Target, DNA-(apurinic or apyrimidinic site) lyase from Eubacteriales: MKIEQVNNDIILTKTDHFNLKKTFECGQCFRWDEIEKDEFIGVVNGKVIHIKENNGTFTFYDTTEEYFNNVLVDYFDFNLDYNEIDKKISTDEHIKKCIEYGNGIRILKQDLFETIISFIISANNNIPRIKKIISDLCERYGKEIIYKGKSYYSFPSYEDLKDITQEEFHELKMGFRDKYLVDAISKINSGEIDLDTITNMETAEAKKELMKIKGVGEKVSDCILLFSLKRLELCPMDVWVKRIFETRYGLTDLTFENGFNLAKNNWGEYAGIAQQYLFYYERETSKEK

Starting design, a 63-residue minibinder: MTEEEKLMVELAKDIVQVGKWMVEMGESAKTVENYMADMVEYHILYHGFDKELFKKFFNQFKQ

Computed backbone of the complex, before any changes:
Amino acid sequence: MKIEQVNNDIILTKTDHFNLKKTFECGQCFRWDEIEKDEFIGVVNGKVIHIKENNGTFTFYDTTEEYFNNVLVDYFDFNLDYNEIDKKISTDEHIKKCIEYGNGIRILKQDLFETIISFIISANNNIPRIKKIISDLCERYGKEIIYKGKSYYSFPSYEDLKDITQEEFHELKMGFRDKYLVDAISKINSGEIDLDTITNMETAEAKKELMKIKGVGEKVSDCILLFSLKRLELCPMDVWVKRIFETRYGLTDLTFENGFNLAKNNWGEYAGIAQQYLFYYERETSKEK
Amino acid sequence: MTEEEKLMVELAKDIVQVGKWMVEMGESAKTVENYMADMVEYHILYHGFDKELFKKFFNQFKQ
């Protein structure tokens, strides 16, 4: 990978395994938008990030080399060798197809608090709805950032949200998830749940801590830990994963235990990456029917 | 109602409400129906609900 500062931009060349659309649209995040073909805009740590891909060259507009190296390298997981991981998880003909199809997916290292709130909102929800709710939350309670004449909004901190009532969250049309947001924010502000402590916990302990939040069950906690703390052994279990395990891997009477065991036995410490390939392939090819 | 049945009712109502909001956003009838079916299946899996009972509650709120 080659990083060059050209005027106000970072030009990234000689990259492997990096595709913007697949990375942002594989179900891990909700704040990236394609504004033109292969051109994306999002807000990361209170800064607008504007990226365009052109035939394997990536332009990070209005980005310093310092910011790129200190924030975006970690955020995009550029130091992890996905080609070596792909070899390790390429355990059968079906996942080999999924890996080829999903080539360029990277698991983002997202903010823990943002991920907690986002995946609570995501529970039993539809992606366009999730994006709308999060956009409205950020517009109402985040800080405005003007970029090229357009307004963008930072994700509000847990301090910013501490006094927001259940009724105010209800107005954002999130249904019963409003009470779960209040519970999460209250427990984090009081210190009952300490985000710095969770970051340093073993996965099983971190999962138990997150599940103290009302509305955070097995799937939501796995998503939070996978997409913020890069606990790559986790395989969040949803209806898509259930369908894949039943139809492609012959698993009958799926439970969290036997689904987890199948994922662990096939893909080990990278079960989360394998799951993203399987999910992305299944969802995208079902649209073509 | 048992506590499990109260949860079933709450979740069934939520599926229907999200479906209504999807319609307001312009999602197709097929997309909305697929969402609802997927979420009914998900809740049965996640909570270990009685399949026939949860579908009964869901069908009551769908109309």
């Amino acid at each position: 990978m080659k990083i060059e500062q050209v005027n106000n931009d970072i030009i990234l060349t000689k990259t492997d395994h990096f595709n913007l659309k697949k990375t942002f649209e594989c179900g891990q995040c909700f704040r990236w938008d394609e504004i033109e073909k292969d051109e994306f805009i999002g807000v990361v740590n209170g800064k607008v990030i504007h990226i365009k891909e052109n035939n394997g060259t990536f332009t990070f507009y209005d980005t310093t080399e310092e910011y790129f190296n200190n924030v975006l390298v970690d955020y995009f997981d550029f130091n992890l060798d996905y080609n070596e991981i792909d070899k390790k998880i390429s355990t059968d003909e079906h996942i080999k197809k999924c890996i080829e199809y999903g080539n360029g997916i990277r698991i983002l290292k997202q903010d823990l608090f943002e991920t907690i709130i986002s995946f609570i909102i995501s529970a039993n929800n539809n992606i366009p709805r999730i994006k709308k709710i999060i956009s409205d939350l950020c517009e109402r309670y985040g800080k405005e950032i003007i970029y090229k004449g357009k307004s963008y909004y930072s994700f509000p901190s847990y301090e910013d949200l501490k006094d927001i009532t259940q009724e105010e969250f209800h107005e954002l049309k999130m249904g019963f998830r409003d009470k779960y947001l209040v519970d999460a924010i209250s427990k984090i502000n009081s210190g009952e749940i300490d985000l710095d402590t969770i970051t340093n916990m073993e996965t099983a302990e971190a999962k138990k801590e997150l599940m103290k939040i009302k509305g955070v069950g097995e799937k939501v906690s796995d998503c939070i830990l996978l997409f913020s703390l890069k606990r790559l052994e986790l395989c969040p279990m949803d209806v898509w994963v259930k369908r894949i395990f039943e139809t492609r891997y012959g698993l009958t009477d799926l439970t969290f235990e036997n689904g987890f065991n199948l994922a662990k036995n096939n893909w080990g410490e990278y079960a989360g990456i394998a799951q993203q390939y399987l999910f992305y392939y299944e969802r995208e090819t079902s649209k073509e029917k | 109602m048992t506590e499990e049945e109260k949860l079933m009712v709450e979740l069934a109502k939520d599926i229907v409400q999200v479906g209504k909001w999807m319609v307001e956003m312009g999602e197709s009838a097929k997309t909305v129906e697929n969402y609802m079916a997927d979420m009914v299946e998900y809740h049965i899996l996640y909570h270990g609900f009685d399949k026939e009972l949860f579908k009964k509650f869901f069908n009551q709120f769908k109309q």

All structures and effects on binding were computed, not measured.

## Variant 1: E41G and H43F

With the starting design as the baseline, E41G and H43F together sharply lowered predicted affinity. In binder helix 2, E41 had formed salt bridges with target K242 and R243 and touched V239, while H43 lay against target N124. The variant could not be placed reliably. Lost charge pairing, a helix loosened by glycine or a poorly suited phenylalanine could each have been responsible.

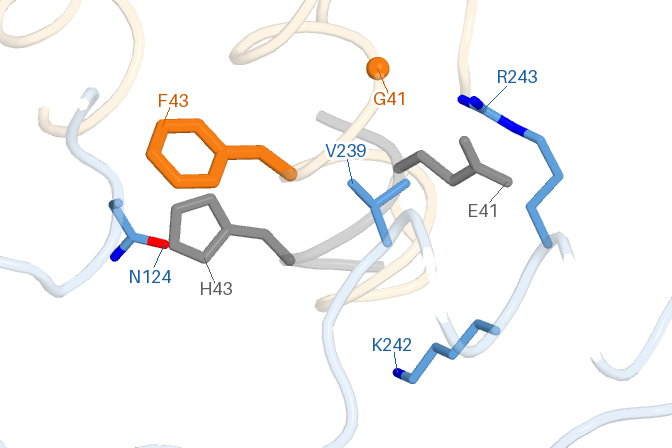
E41G and H43F, with old side chains in gray, new ones in orange, and target N124, V239, K242 and R243 in blue. The close-ups each come from a single predicted structure, whose polar contacts are dashed; the discussion ignores those that don't recur across predictions.

## Variant 2: D38L

The predicted binding verdict on D38L was much worse. This helix 2 aspartate had touched target V239 and paired with R243. Leucine cannot form that salt bridge, which may have mattered in this baseline, but there was no dependable model of the complex to confirm it.

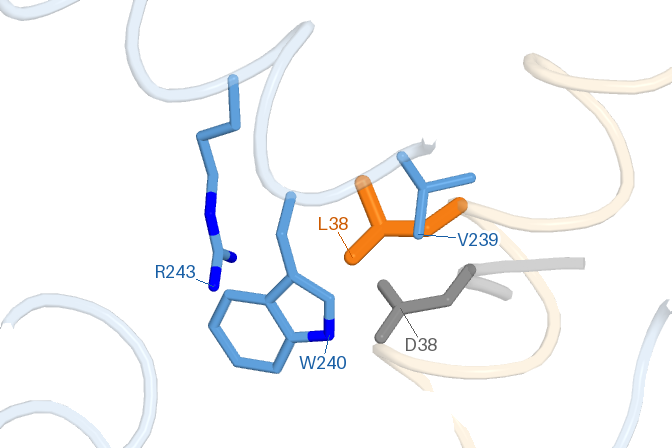
D38L beside target V239, W240 and R243.

## Variant 3: D38W

With D38W, predicted binding weakened greatly. Tryptophan also removed the charge facing target R243 and added a bulky ring, and the binder's position became uncertain. Two hydrophobic side chains of different sizes had fared alike, suggesting that the starting interface relied on the aspartate.

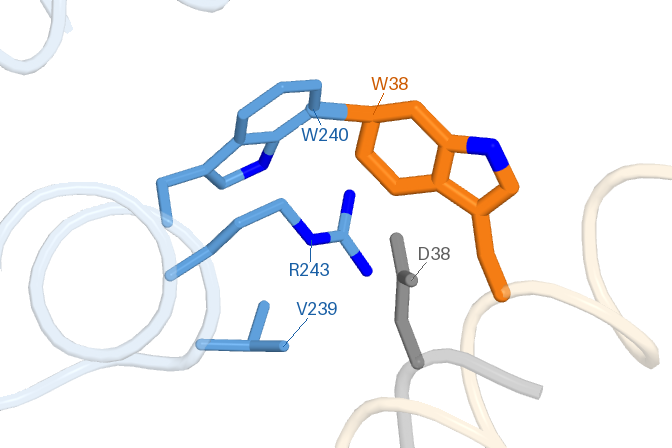
D38W with target V239, W240 and R243.

## Variant 4: Y35N and D38V

As far as predicted binding went, combining Y35N and D38V was detrimental. In helix 2, Y35 had rested against the target's N124, N125 and N126 loop and hydrogen-bonded to the N124 backbone. The replacements removed both that ring and the partner of target R243. No trustworthy placement emerged, and their separate costs remained unknown.

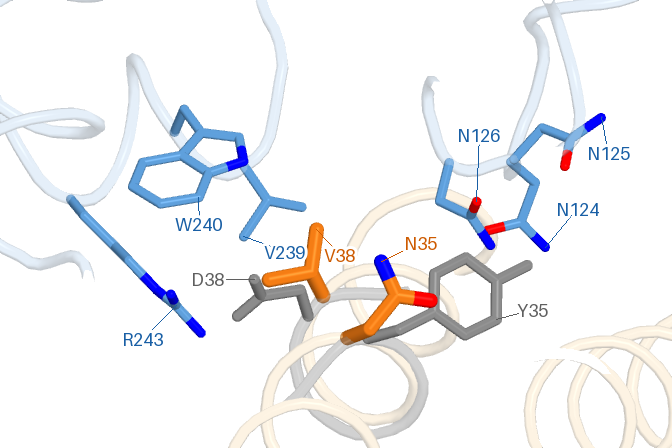
Y35N and D38V with target N124, N125, N126, V239, W240 and R243.

## Variant 5: W21Q

In our computational screen, W21Q was predicted to weaken binding. The tryptophan, in binder helix 1, had spanned target R129, K173, M174 and G175. The smaller, more polar glutamine probably could not cover that surface, although the modelled complex was too uncertain to show its contacts.

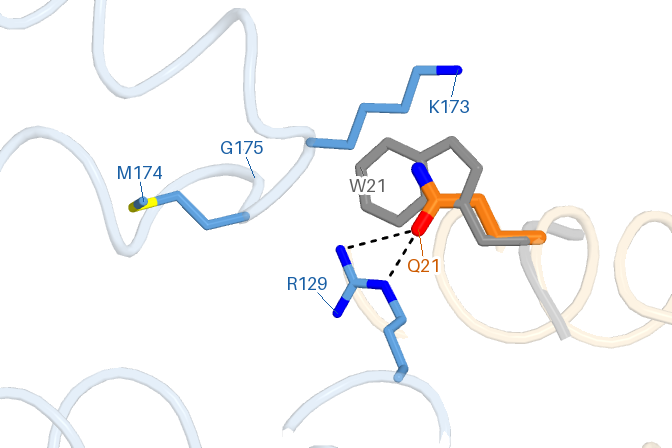
W21Q near target R129, K173, M174 and G175.

## Variant 6: L45F

Swapped into the baseline, L45F gave a large boost to predicted binding. The helix 2 leucine had touched target K242 and L254, and phenylalanine kept both while reaching T255 and F256. The larger ring plausibly filled this partly hydrophobic patch better.

Elsewhere, binder Y42 gained a hydrogen bond to the target's M237 backbone. Binder Y35 and Y42 lost their packing against target N124, as did binder Y46 against target E218. L45F was carried forward.

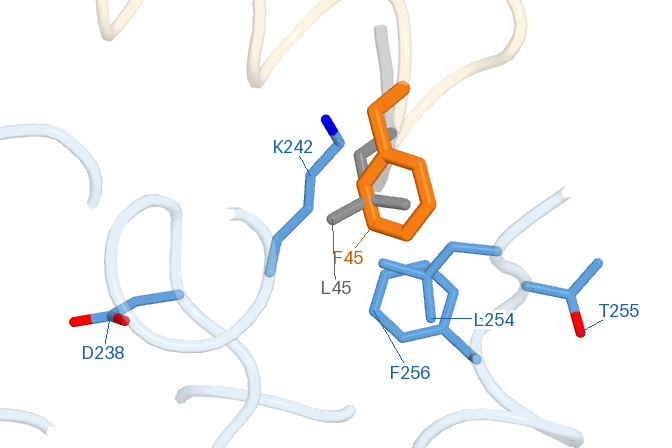
L45F among target D238, K242, L254, T255 and F256.

## Variant 7: Y35L

Against the L45F baseline, Y35L lowered predicted affinity steeply. The tyrosine had hydrogen-bonded to the target's N124 backbone and leaned on N125 and N126. Leucine gave no reliable arrangement of the complex. A branched side chain may be a poor substitute for a flat ring against these asparagines, though the hydroxyl was lost too.

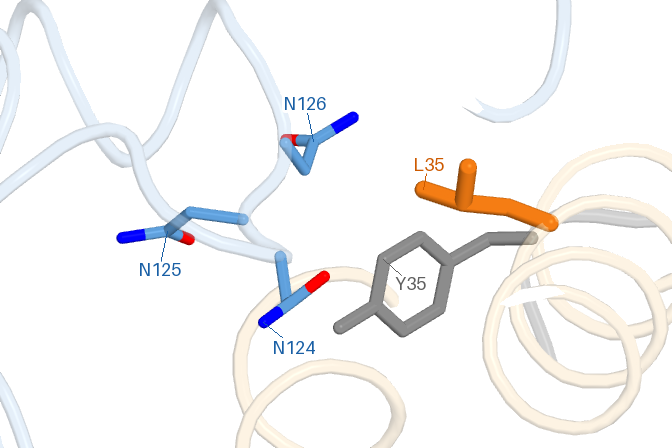
Y35L, laid onto the earlier design's pose, with target N124, N125 and N126.

## Variant 8: W21Q and M22H

For W21Q with M22H, the computed verdict was far weaker binding. In helix 1, W21 had covered target R129 and K173 through G175, and binder M22 had met target N126. The new contacts could not be determined. W21Q had already been unfavorable alone on the earlier baseline, so this result said little about histidine at position 22.

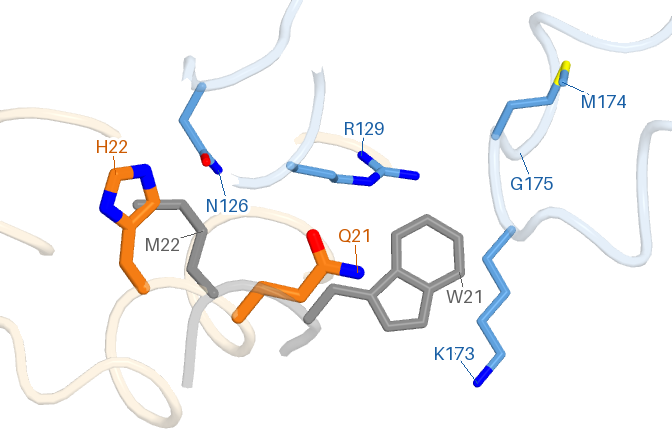
W21Q and M22H with target N126, R129, K173, M174 and G175.

## Variant 9: Y35F

With Y35F, predicted binding improved. Removing the hydroxyl ended the hydrogen bond to the target's N124 backbone, but the ring now lay against N124 as well as N125 and N126. Alongside Y35L, this suggested that the aromatic ring was the useful part. A hydrogen bond need not repay the cost of stripping water from a polar group. Y35F joined L45F in the baseline.

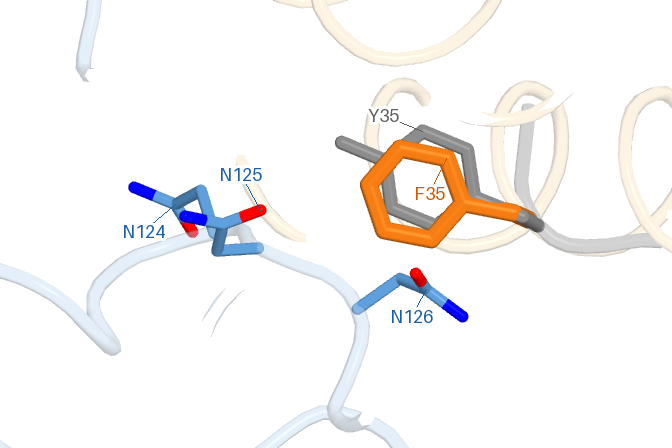
Y35F beside target N124, N125 and N126.

## Variant 10: Y42D and Y46Q

For modelled binding, the helix 2 pair Y42D and Y46Q was beneficial. Y42 had touched target D238 and V239. Aspartate kept the V239 contact and hydrogen-bonded to target N124 and the V239 backbone. Y46 had rested on target F256, whereas glutamine hydrogen-bonded to the target's M237 backbone.

Binder V18 also gained contact with target R129, and binder F45 with target D238. Binder W21 left target K173, M174 and G175 and picked up P128. Smaller polar side chains may suit the available backbone groups here, but neither replacement was tested alone. Both were carried forward.

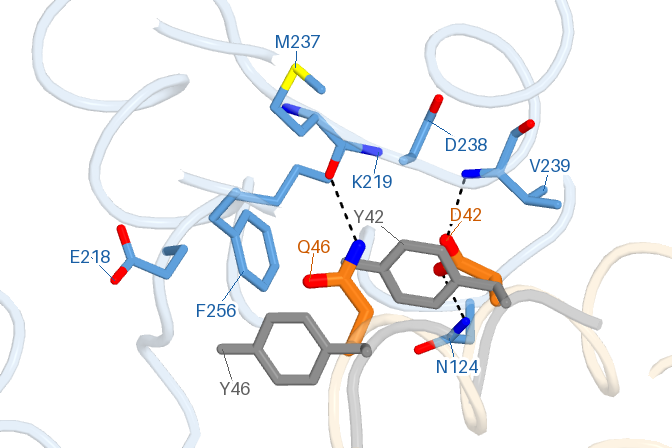
Y42D and Y46Q with target N124, E218, K219, M237, D238, V239 and F256.

## Variant 11: Q46F

In the screen, Q46F was predicted to weaken binding severely. Phenylalanine exchanged the hydrogen bond to the target's M237 backbone for packing against M237, D238 and F256. Binder F45 lost its own contacts with target M237 and D238, and those of binder W21 and M25 shifted. The added packing apparently could not make up for losing the hydrogen bond and disturbing F45.

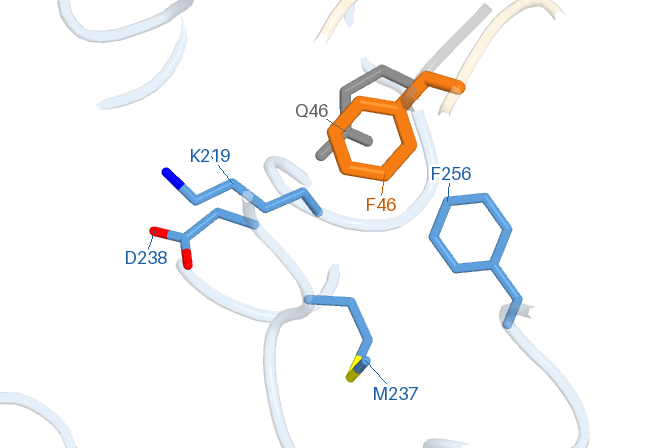
Q46F near target K219, M237, D238 and F256.

## Variant 12: H43N

Introduced into the baseline, H43N did not appreciably alter predicted binding. Histidine had touched target N124, and asparagine hydrogen-bonded to it, but binder D42 lost its own bond to that residue. One interaction seemed to substitute for the other, and the baseline kept H43.

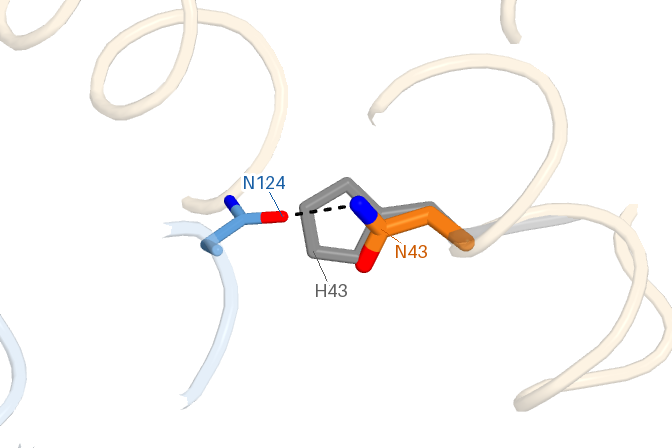
H43N beside target N124.

## Variant 13: W21Y and M39K

Relative to the baseline, W21Y with M39K lowered predicted affinity. Tyrosine retained the tryptophan's contacts with target P128 and R129, and in helix 2 lysine touched target N124 as methionine had. Binder V18, D42 and Q46 even added contacts with target N126, D238 and F256, respectively. The contacts did not explain the decline, and it could not be assigned to either replacement.

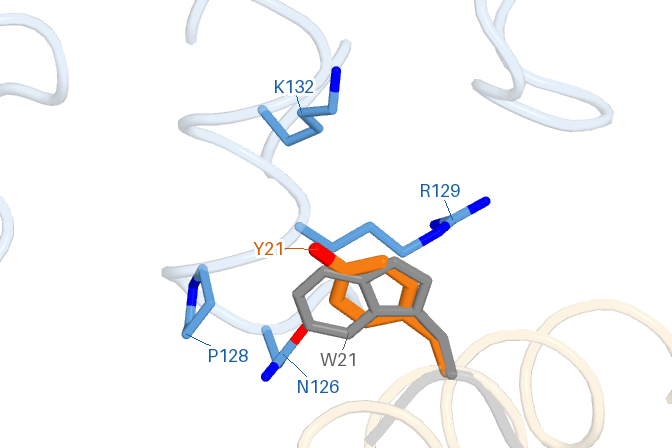
W21Y with target N126, P128, R129 and K132.

## Variant 14: D38L

On the current baseline, the predicted binding verdict for D38L was roughly steady. Leucine gave up the salt bridge with target R243 and settled against V239 and W240. The same replacement had been very costly in the starting design, so the intervening changes may have made the interface less dependent on that charge pair. D38 was retained.

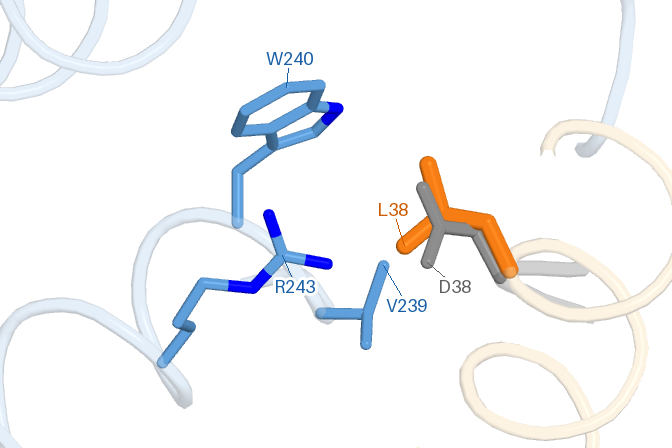
D38L alongside target V239, W240 and R243.

## Variant 15: L11V and F45K

With L11V and F45K, computed binding weakened drastically. In helix 1, L11 had touched target F176, while binder F45 had nestled among target M237, D238, K242, L254, T255 and F256. The variant had no credible docked position. Replacing the ring with a positive charge near target K242 was a likely cause, though the shorter valine may have contributed.

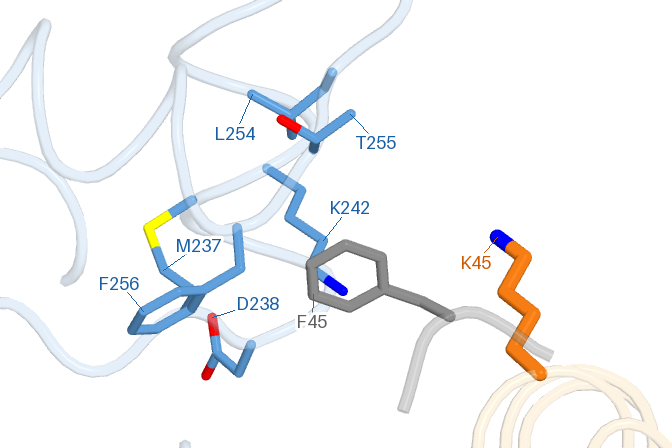
F45K among target M237, D238, K242, L254, T255 and F256.

## Variant 16: F35L and F45T

In terms of expected binding, F35L with F45T was highly detrimental. Binder F35 had lain against target N125 and N126, and binder F45 had occupied the patch around target L254 and F256. Without these rings, the binder's placement was unresolved. This fitted the earlier preference for phenylalanine at both positions, without showing which loss mattered more.

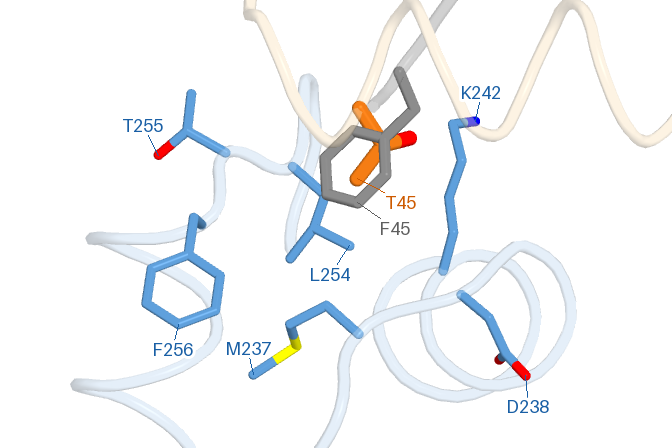
F45T with target M237, D238, K242, L254, T255 and F256.

## Final design

The best design was variant 10, carrying Y35F, Y42D, L45F and Y46Q. It was predicted to bind far better than the start, and its interface was modelled with confidence.

Final sequence: MTEEEKLMVELAKDIVQVGKWMVEMGESAKTVENFMADMVEDHIFQHGFDKELFKKFFNQFKQ

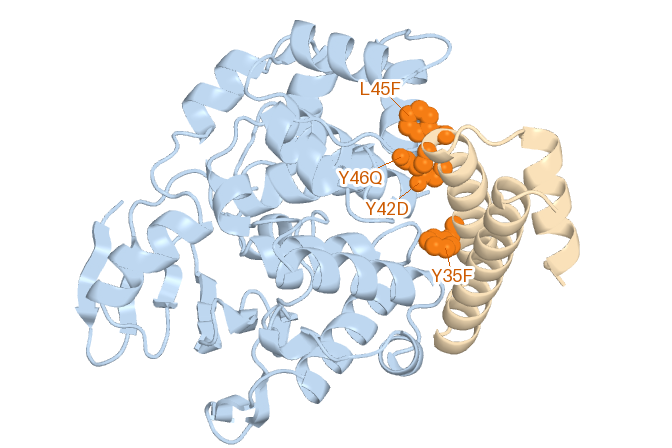
The final complex, with the target in pale blue, the binder in pale orange, and side chains that differ from the start as orange spheres.

## What the target wants from a binder

The predictions favored phenylalanine at binder position 45, against the target patch around K242, L254 and F256, and at position 35, against the target's asparagine loop. They also favored the polar pair D42 and Q46, which hydrogen-bonded to target N124 and the V239 and M237 backbones. Position 43 accepted histidine or asparagine. Aspartate at 38, opposite target R243, was the safer choice, since leucine was tolerated only in the final background.

In helix 1, tryptophan was preferred at 21, beside target P128 and R129. Binder E10, L11 and D14 gathered around target F176, with the acids pairing with target K179 and R177, though their individual contributions were not tested.

The predictions argued against non-aromatic side chains at 35 and 45, glutamine at 21 and phenylalanine at 46. The combinations E41G with H43F and W21Y with M39K were also unfavorable.